# Fitting an antibody to a Halobacterial output domain-containing protein

How does an antibody grip a surface that mixes charge with exposed backbone? On this Haloferacales protein, acidic E21, D24, D25 and D85 lie near a strand running from L17 to E21. Burying such polar groups costs them their water, so a binder must offer something in return.

Target: MPDKPSDSLALSEEQKLVTFERHDDALFEDDLLSAFKQADQNLADQDGPMRKFIDFSAVSNLTWENPQLEVRTKVWGYPLRITSDYIIIYSAE

Starting antibody Fv: VH: EVQLQQSGAELVKPGASVKLSCTSSGFIFTRSPMQWVKQRPEEGLEWIGRISAARGNAKYDPKFQGKATITVDTSSNTAYLQLNSLTSEDTALYYCTRRDYYVNIGFQYWGQGTLVTVSA VL: DIQMTQSPASLSASVGETVTITCRASGNVGLNLSWFQQKQGKSPQLLVYSAKKLADGVPSRFSGSGSGTQYSLKINSLQPEDFGTYYCQHDDEPPYTFGGGTKLEIK

Predicted starting complex, target first:
């Protein structure tokens, strides 16, 4: 039998919606909002503001010079993967 | 009005190097990356690489690693593509392009293209 | 790295017809898929970004669909100005590869 993909390959089978390229000279919260707009989410229907689910200052102050740094969290029920270069949004389903 | 103005056509000999330029206007230069695209007849469009205009770091398609070097000069709002060790395979039209970060996030802005001709 | 397989390579159609061009990604690129039109001697022009969103000024007869690995560009009621070459491109993570192109010729 061929080997099955590992759990790390299962991330590609989560319903990836958007890979958003972060800007060096923009606030993290502005990039996050733009990423959600690209994912075609109706921001007005969400359960409260983004800051209810994620601390923008805490994320911005991480040592992003480390290429191994990754933040995995949820905002509005959507799983997020944040790296130095990208914000990746996955489907809540 | 956002515009990308590219340098003029180049006629060069095999083995030489060439450096192409792309100057942005009507846009905050550091807002989005600049990318370079190669087009040979019959092969279509090929992505070469992109550079963060703010940080100056570049990423390349592996097939252009060592062939292409992308740099920026933020004081002149200009990105550069240097092509080394030119061969006939490098004869092509070279485009610069940028995202419209604010409106549609796609690569909406394209330069007019620079033709590089490599002949003995 | 993700490769884009675009089909068909060429297509002939008459004014007024509806055509569909497809792209398949070798891995999941989500909504990170764009379509471009290139007319002879001109720079590419963005038609669709984020798989389904029309760029400014693009007529509504163009529509994009798909997500994940399968994508389509549909052109309803072809006009004479629609001939040219169409390319898909993903912009998930570099390299941002293009499809091989579809040359659309109007009969």
């Amino acid at each position: 039998m061929p080997d099955k993909p590992s759990d790390s390959l299962a991330l590609s089978e989560e319903q990836k919606l958007v890979t958003f390229e972060r800007h060096d000279d923009a606030l993290f919260e502005d990039d996050l909002l733009s990423a959600f707009k690209q994912a075609d989410q109706n921001l007005a229907d969400q359960d409260g503001p983004m800051r209810k689910f994620i601390d923008f200052s805490a994320v911005s102050n991480l040592t992003w010079e480390n290429p191994q740094l990754e933040v995995r969290t949820k905002v509005w029920g959507y799983p997020l993967r944040i790296t130095s270069d990208y914000i990746i949004i996955y489907s809540a389903e | 009005e956002v515009q990308l103005q590219q340098s003029g056509a180049e006629l060069v000999k095999p083995g030489a190097s060439v450096k192409l330029s792309c100057t942005s206007s009507g846009f905050i230069f550091t807002r989005s990356p600049m990318q370079w695209v190669k087009q040979r007849p019959e092969e279509g469009l090929e992505w070469i690489g992109r550079i963060s205009a703010a940080r100056g770091n570049a990423k390349y398609d592996p097939k252009f690693q060592g062939k292409a070097t992308i740099t920026v000069d933020t004081s002149s709002n200009t990105a550069y593509l240097q092509l080394n060790s030119l061969t006939s395979e490098d004869t092509a039209l070279y485009y610069c392009t940028r995202r419209d970060y604010y409106v549609n996030i796609g690569f909406q802005y394209w330069g007019q293209g620079t033709l590089v001709t490599v002949s003995a | 790295d993700i490769q884009m397989t675009q089909s068909p390579a060429s297509l002939s159609a008459s004014v007024g017809e509806t055509v569909t061009i497809t792209c398949r990604a070798s891995g999941n690129v989500g909504l990170n898929l764009s379509w471009f039109q290139q007319k002879q001697g001109k720079s590419p022009q963005l038609l669709v970004y984020s798989a389904k969103k029309l760029a400014d000024g693009v007529p509504s007869r163009f529509s994009g669909s798909g997500s994940g690995t399968q994508y389509s560009l549909k052109i309803n009621s072809l006009q004479p100005e629609d001939f040219g070459t169409y390319y898909c491109q993903h912009d998930d993570e570099p390299p941002y590869t293009f499809g091989g192109g579809t040359k659309l010729e109007i009969k």

All structures and binding effects here are computed, not measured. Numbering is sequential along each chain. Binder residues are labelled heavy or light, and the others are the target's. Each mutant is compared with its parent, the best design so far.

## 1. Heavy I105→K / light L31→P

How do these mutations alter the interaction? It is predicted to weaken greatly, with no reliable pose. In the parent, heavy I105 rests on Q38, while light L31 pairs backbones with L17 and packs against L17, V18 and A39. Proline lacks a backbone NH and may spoil that pairing, though neither mutation is isolated.

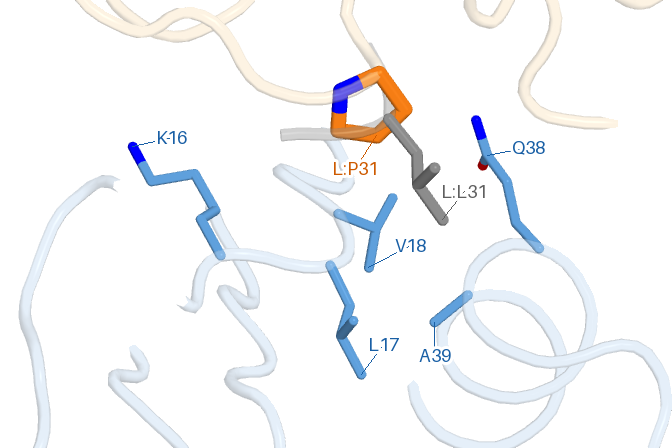
Light L31→P near L17, V18 and A39, with the old side chain gray, the new orange and target residues blue. The close-ups each come from a single predicted structure, whose polar contacts are dashed; the text counts only contacts that most of the models share.

## 2. Light P94→R

Does this leave binding unchanged? No, predicted binding goes up, and the mutant becomes the parent. Proline merely leans on Y86. Arginine hydrogen-bonds to it through both backbone and side chain, and takes over from heavy K59 in salt-bridging D85. This acidic patch seems to suit a long, positive hydrogen-bond donor.

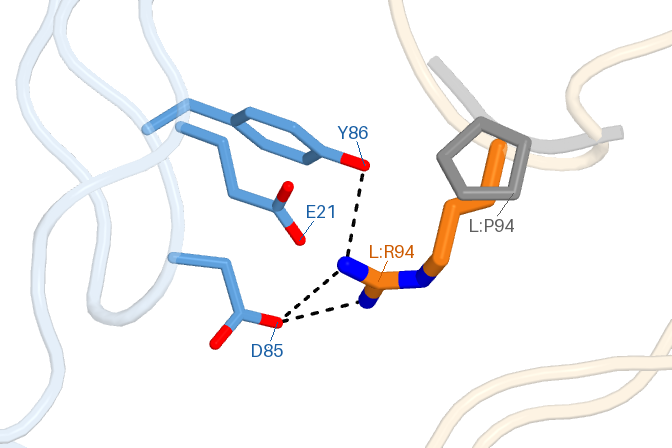
Light P94→R with E21, D85 and Y86.

## 3. Heavy S32→F / light E93→W

Were the binder to carry these, how would it fare? Likely worse than the parent. Heavy F32 adds contact with H23, and light W93 lies against T83, Y86 and I88, but light E93's salt bridge to R81 disappears. The aromatic packing may not repay that loss.

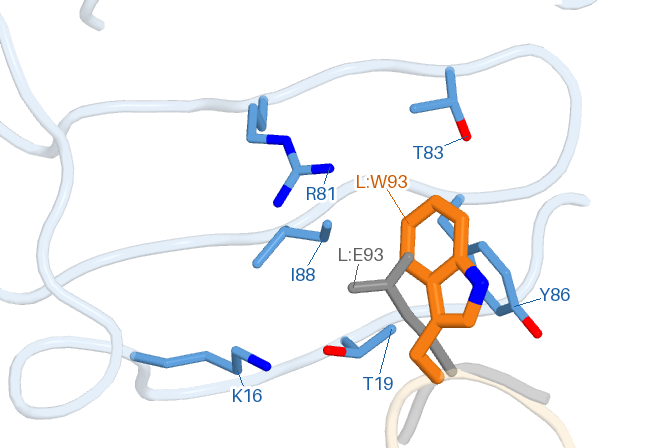
Light E93→W with R81, T83, Y86 and I88.

## 4. Heavy P33→R / light N28→Q

Does this pair improve recognition of the target? Yes, in the prediction, and both are kept. Where proline grazes E21, heavy R33 forms a salt bridge, replacing heavy R99's, and also reaches H23 and the R22 backbone. In CDR-L1, light residue 28 trades a hydrogen bond with E13 for one from its own backbone to K16. Either could contribute.

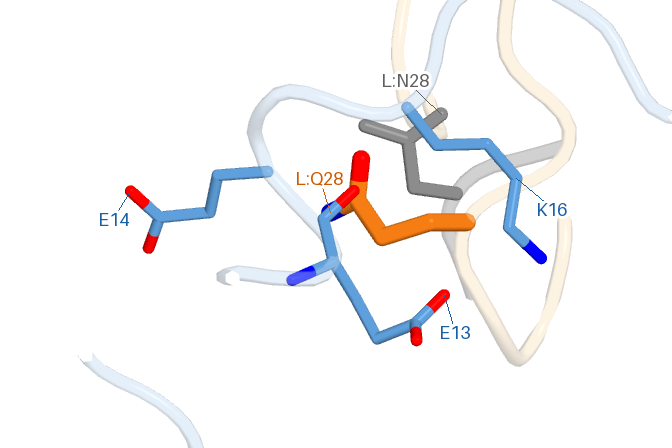
Light N28→Q with E13, E14 and K16.

## 5. Heavy R33→H / heavy R55→A

Is this mutant worse at binding? No, it is predicted to be equivalent, and the parent stays. Heavy H33 still hydrogen-bonds to E21 and touches H23, while heavy R99 resumes its salt bridge to E21, perhaps compensating. Heavy A55 loses arginine's contact with D25 but still meets D24.

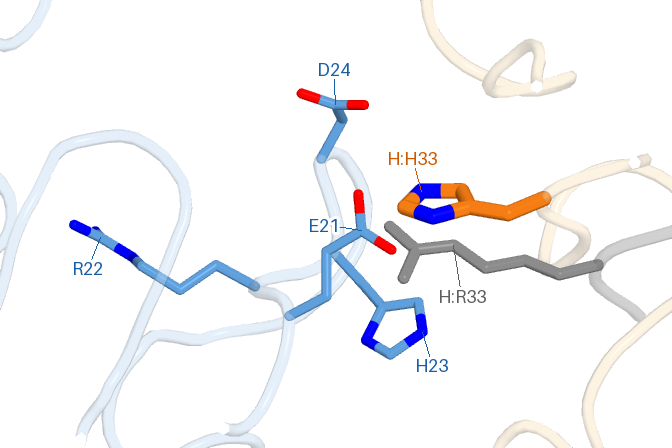
Heavy R33→H with E21, R22 and H23.

## 6. Heavy Y101→R / light V29→A

How do these affect the interaction? It is essentially unaltered in the model, so neither is kept. In CDR-H3, heavy R101 turns tyrosine's hydrogen bond with D25 into a salt bridge, and exchanges packing on H23 for a backbone hydrogen bond. These may roughly cancel. Light A29 only brushes K16.

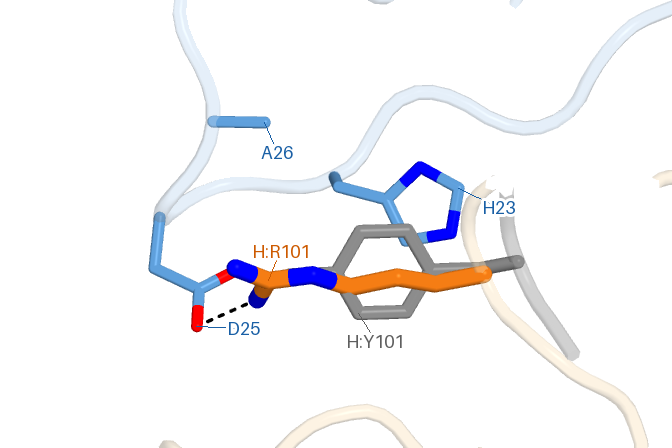
Heavy Y101→R with H23, D25 and A26.

## 7. Heavy R33→D / light R94→W

Is binding unchanged here? No, it is predicted to go down. Heavy D33 puts a negative charge beside E21, where arginine forms a salt bridge. Light W94 keeps a backbone bond to Y86 but cannot make the parent's salt bridges to E21 and D85. Both plausibly spoil the charge match.

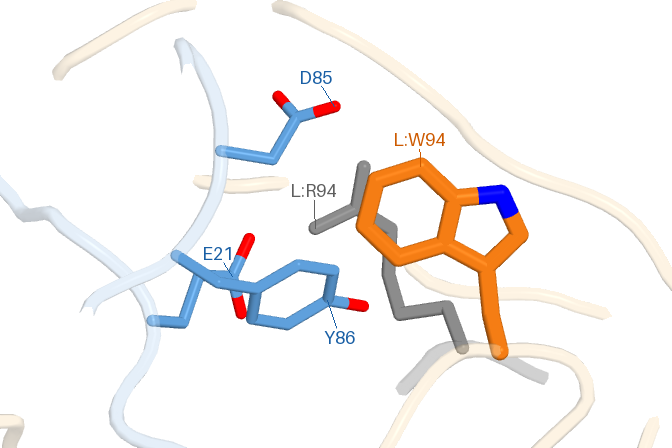
Light R94→W with E21, D85 and Y86.

## 8. Heavy N104→A / light R94→W / light Y96→P

How would a binder with these three fare? Likely far worse than the parent. Heavy residue 104 loses Q38, light 94 loses its salt bridges, and light 96 loses its hydrogen bond to E21. Heavy R33 and heavy R50 pick up D85, apparently without making up for the combined losses.

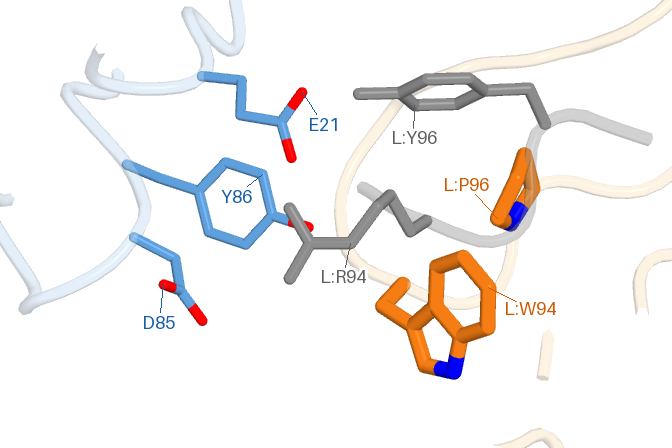
Light R94→W / light Y96→P with E21, D85 and Y86.

## 9. Heavy R33→P / heavy N57→S / light R94→I

Do these confer better recognition? No, modelled recognition worsens. Heavy P33 only packs against E21, the shorter heavy S57 drops the hydrogen bond to D24, and light I94 retains just the backbone bond to Y86. Several acids lose partners, which probably outweighs heavy R31's new salt bridge to D25.

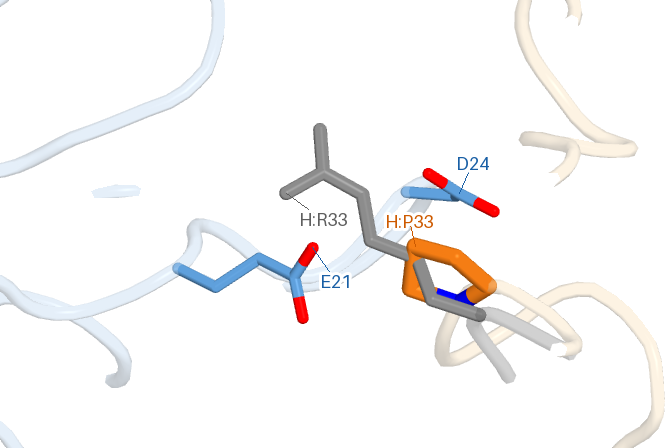
Heavy R33→P with E21 and D24, the old binder superimposed on the new pose.

## 10. Heavy Y101→K / light L33→F

Is this mutant a poorer binder than its parent? No, it is predicted to be better and becomes the parent. Heavy K101 gains a salt bridge to D25 and a backbone bond to H23. Unlike arginine in mutant 6, it also preserves tyrosine's packing on H23, which may matter. Light residue 33 makes no lasting target contact in either form, but an indirect effect remains possible.

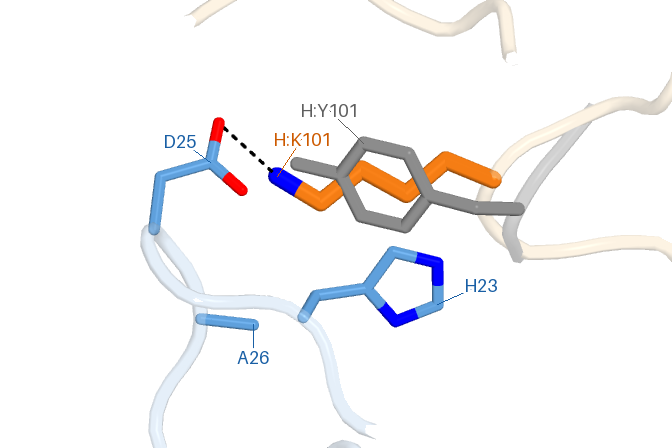
Heavy Y101→K with H23, D25 and A26.

## 11. Heavy R33→V / light G30→L

What happens to the interaction? It is predicted to diminish sharply, leaving no dependable pose. Valine cannot reproduce heavy R33's polar bonds to E21 and R22. Light G30 sits just off K16 and L17, where leucine might crowd the strand or strain the loop. These causes cannot be separated.

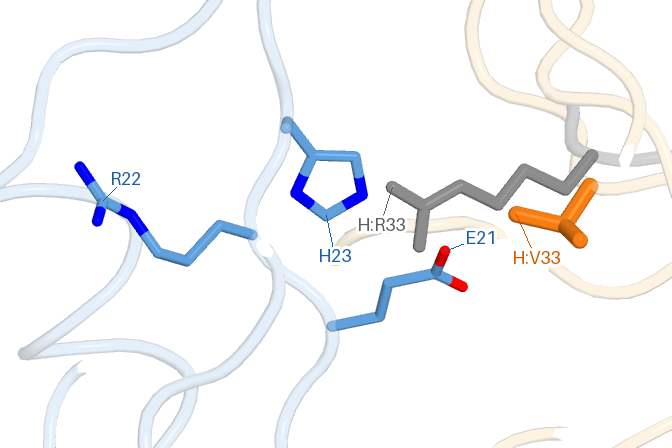
Heavy R33→V with E21, R22 and H23, the mutant overlaid on the parent's pose.

## 12. Light G30→Q / light D92→H

Do these leave binding as it was? No, predicted binding falls steeply, and the pose is uncertain. The parent's light D92 salt-bridges K16 and hydrogen-bonds to T19. Histidine removes that negative charge while glutamine adds bulk at light 30, so both may disturb the hold on the strand.

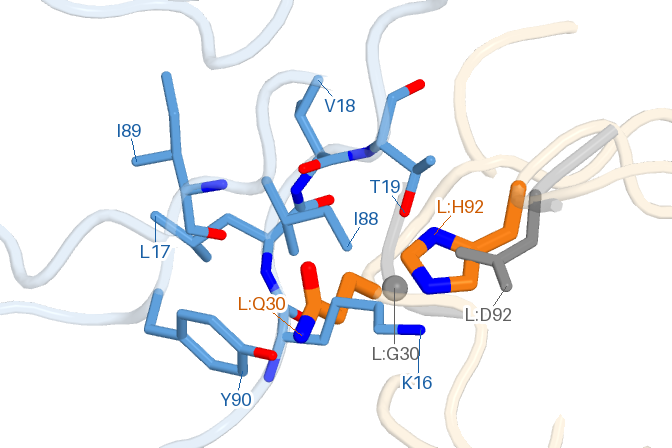
Light G30→Q / light D92→H with K16, L17 and T19, the mutant overlaid on the parent's pose.

## 13. Light L31→I / light D92→Y

Were the binder to carry this pair, how would it compare? Likely far worse, with no trustworthy pose. Tyrosine cannot supply light D92's salt bridge to K16. Isoleucine branches closer to the backbone than leucine and may fit poorly against L17, V18 and A39.

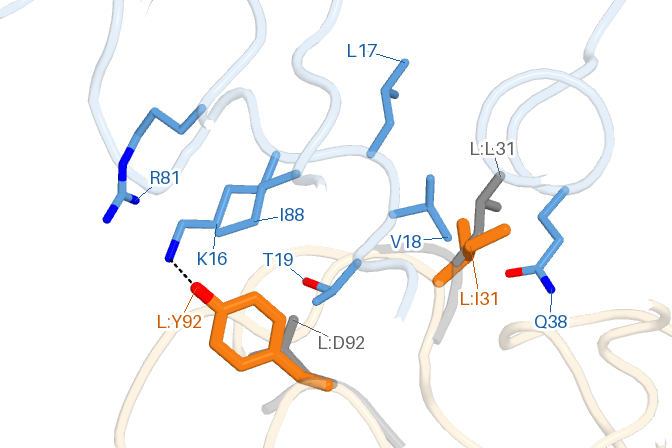
Light L31→I / light D92→Y with K16, L17, V18 and T19.

## 14. Heavy A54→R / heavy R55→T / heavy I105→K

Does this combination improve recognition? Yes, computed recognition improves, and all three are kept. In CDR-H2, heavy R54 salt-bridges D25, which alanine scarcely reaches. Heavy T55 replaces a salt bridge to D24 with a hydrogen bond and packs on both aspartates. Shifting the charge along the loop may serve the pair better. Heavy residue 105 has no stable contact before or after, and lysine's being tolerated here points to the proline in mutant 1.

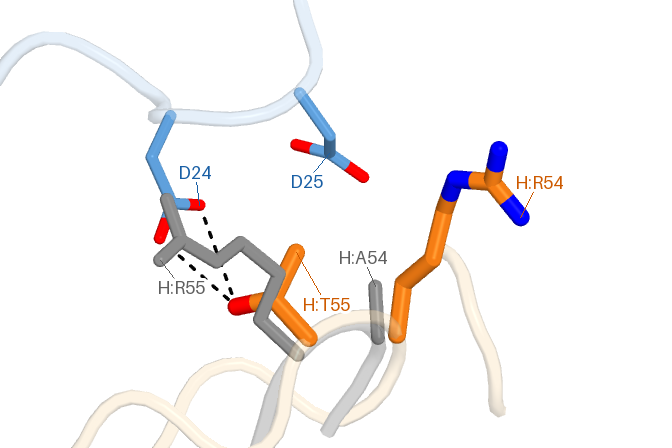
Heavy A54→R / heavy R55→T with D24 and D25.

## 15. Light G30→A / light L31→Y

Is this mutant worse at binding? Yes, it is predicted to be worse. Light A30 gains packing against K16 and L17. Light Y31 keeps the backbone pairing with L17 but loses leucine's contact with V18, suggesting a poorer fit, though alanine may share responsibility.

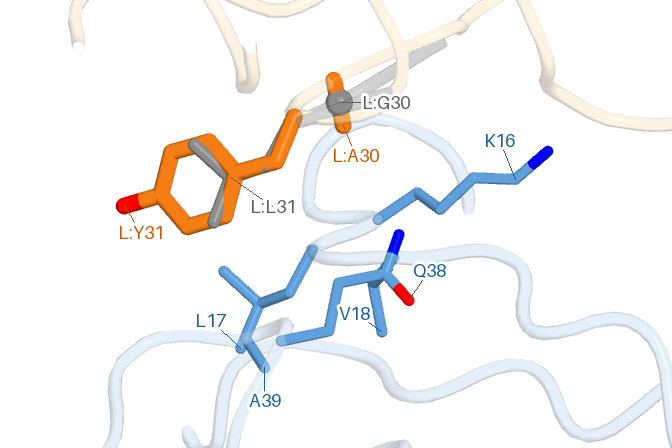
Light G30→A / light L31→Y with K16, L17, V18 and A39.

## What does this target want?

The best design is mutant 14, predicted to bind far better than the start, in a confidently modelled complex. It carries heavy P33→R / A54→R / R55→T / Y101→K / I105→K and light N28→Q / L33→F / P94→R.

Final sequence: VH: EVQLQQSGAELVKPGASVKLSCTSSGFIFTRSRMQWVKQRPEEGLEWIGRISARTGNAKYDPKFQGKATITVDTSSNTAYLQLNSLTSEDTALYYCTRRDKYVNKGFQYWGQGTLVTVSA VL: DIQMTQSPASLSASVGETVTITCRASGQVGLNFSWFQQKQGKSPQLLVYSAKKLADGVPSRFSGSGSGTQYSLKINSLQPEDFGTYYCQHDDERPYTFGGGTKLEIK

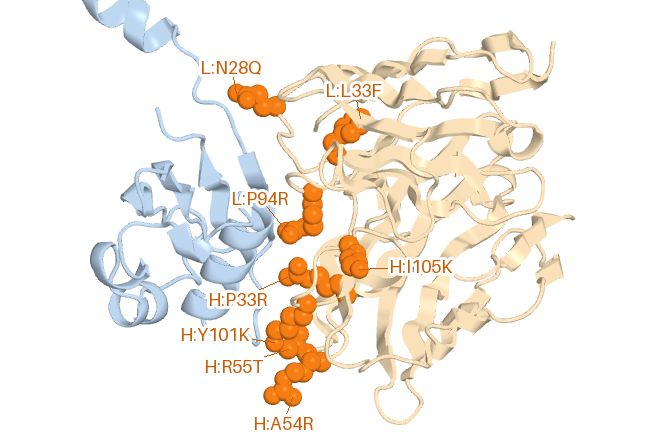
The final complex, target pale blue and binder pale orange, with side chains changed from the start as orange spheres.

The predictions favor positive charges and hydrogen-bond donors facing the acids. Light R94 serves E21, D85 and Y86, and is the only gain isolated by a single mutation. Heavy R33, heavy R50 and light Y96 also converge on E21, although histidine appears tolerable at heavy 33. Heavy R54 and heavy K101 meet D25, while the neutral, polar heavy T55 and heavy N57 meet D24.

Elsewhere they favor acids, with light D92 facing K16 and light E93 facing R81. Along the strand they favor glycine at light 30 and leucine at light 31, with light N32 bonding to the T19 backbone.

They disfavor negative charge beside E21, replacing salt bridges with aromatic or greasy side chains, and reshaping light 30 or 31. These warnings come from combined mutations, so each residue's share remains uncertain.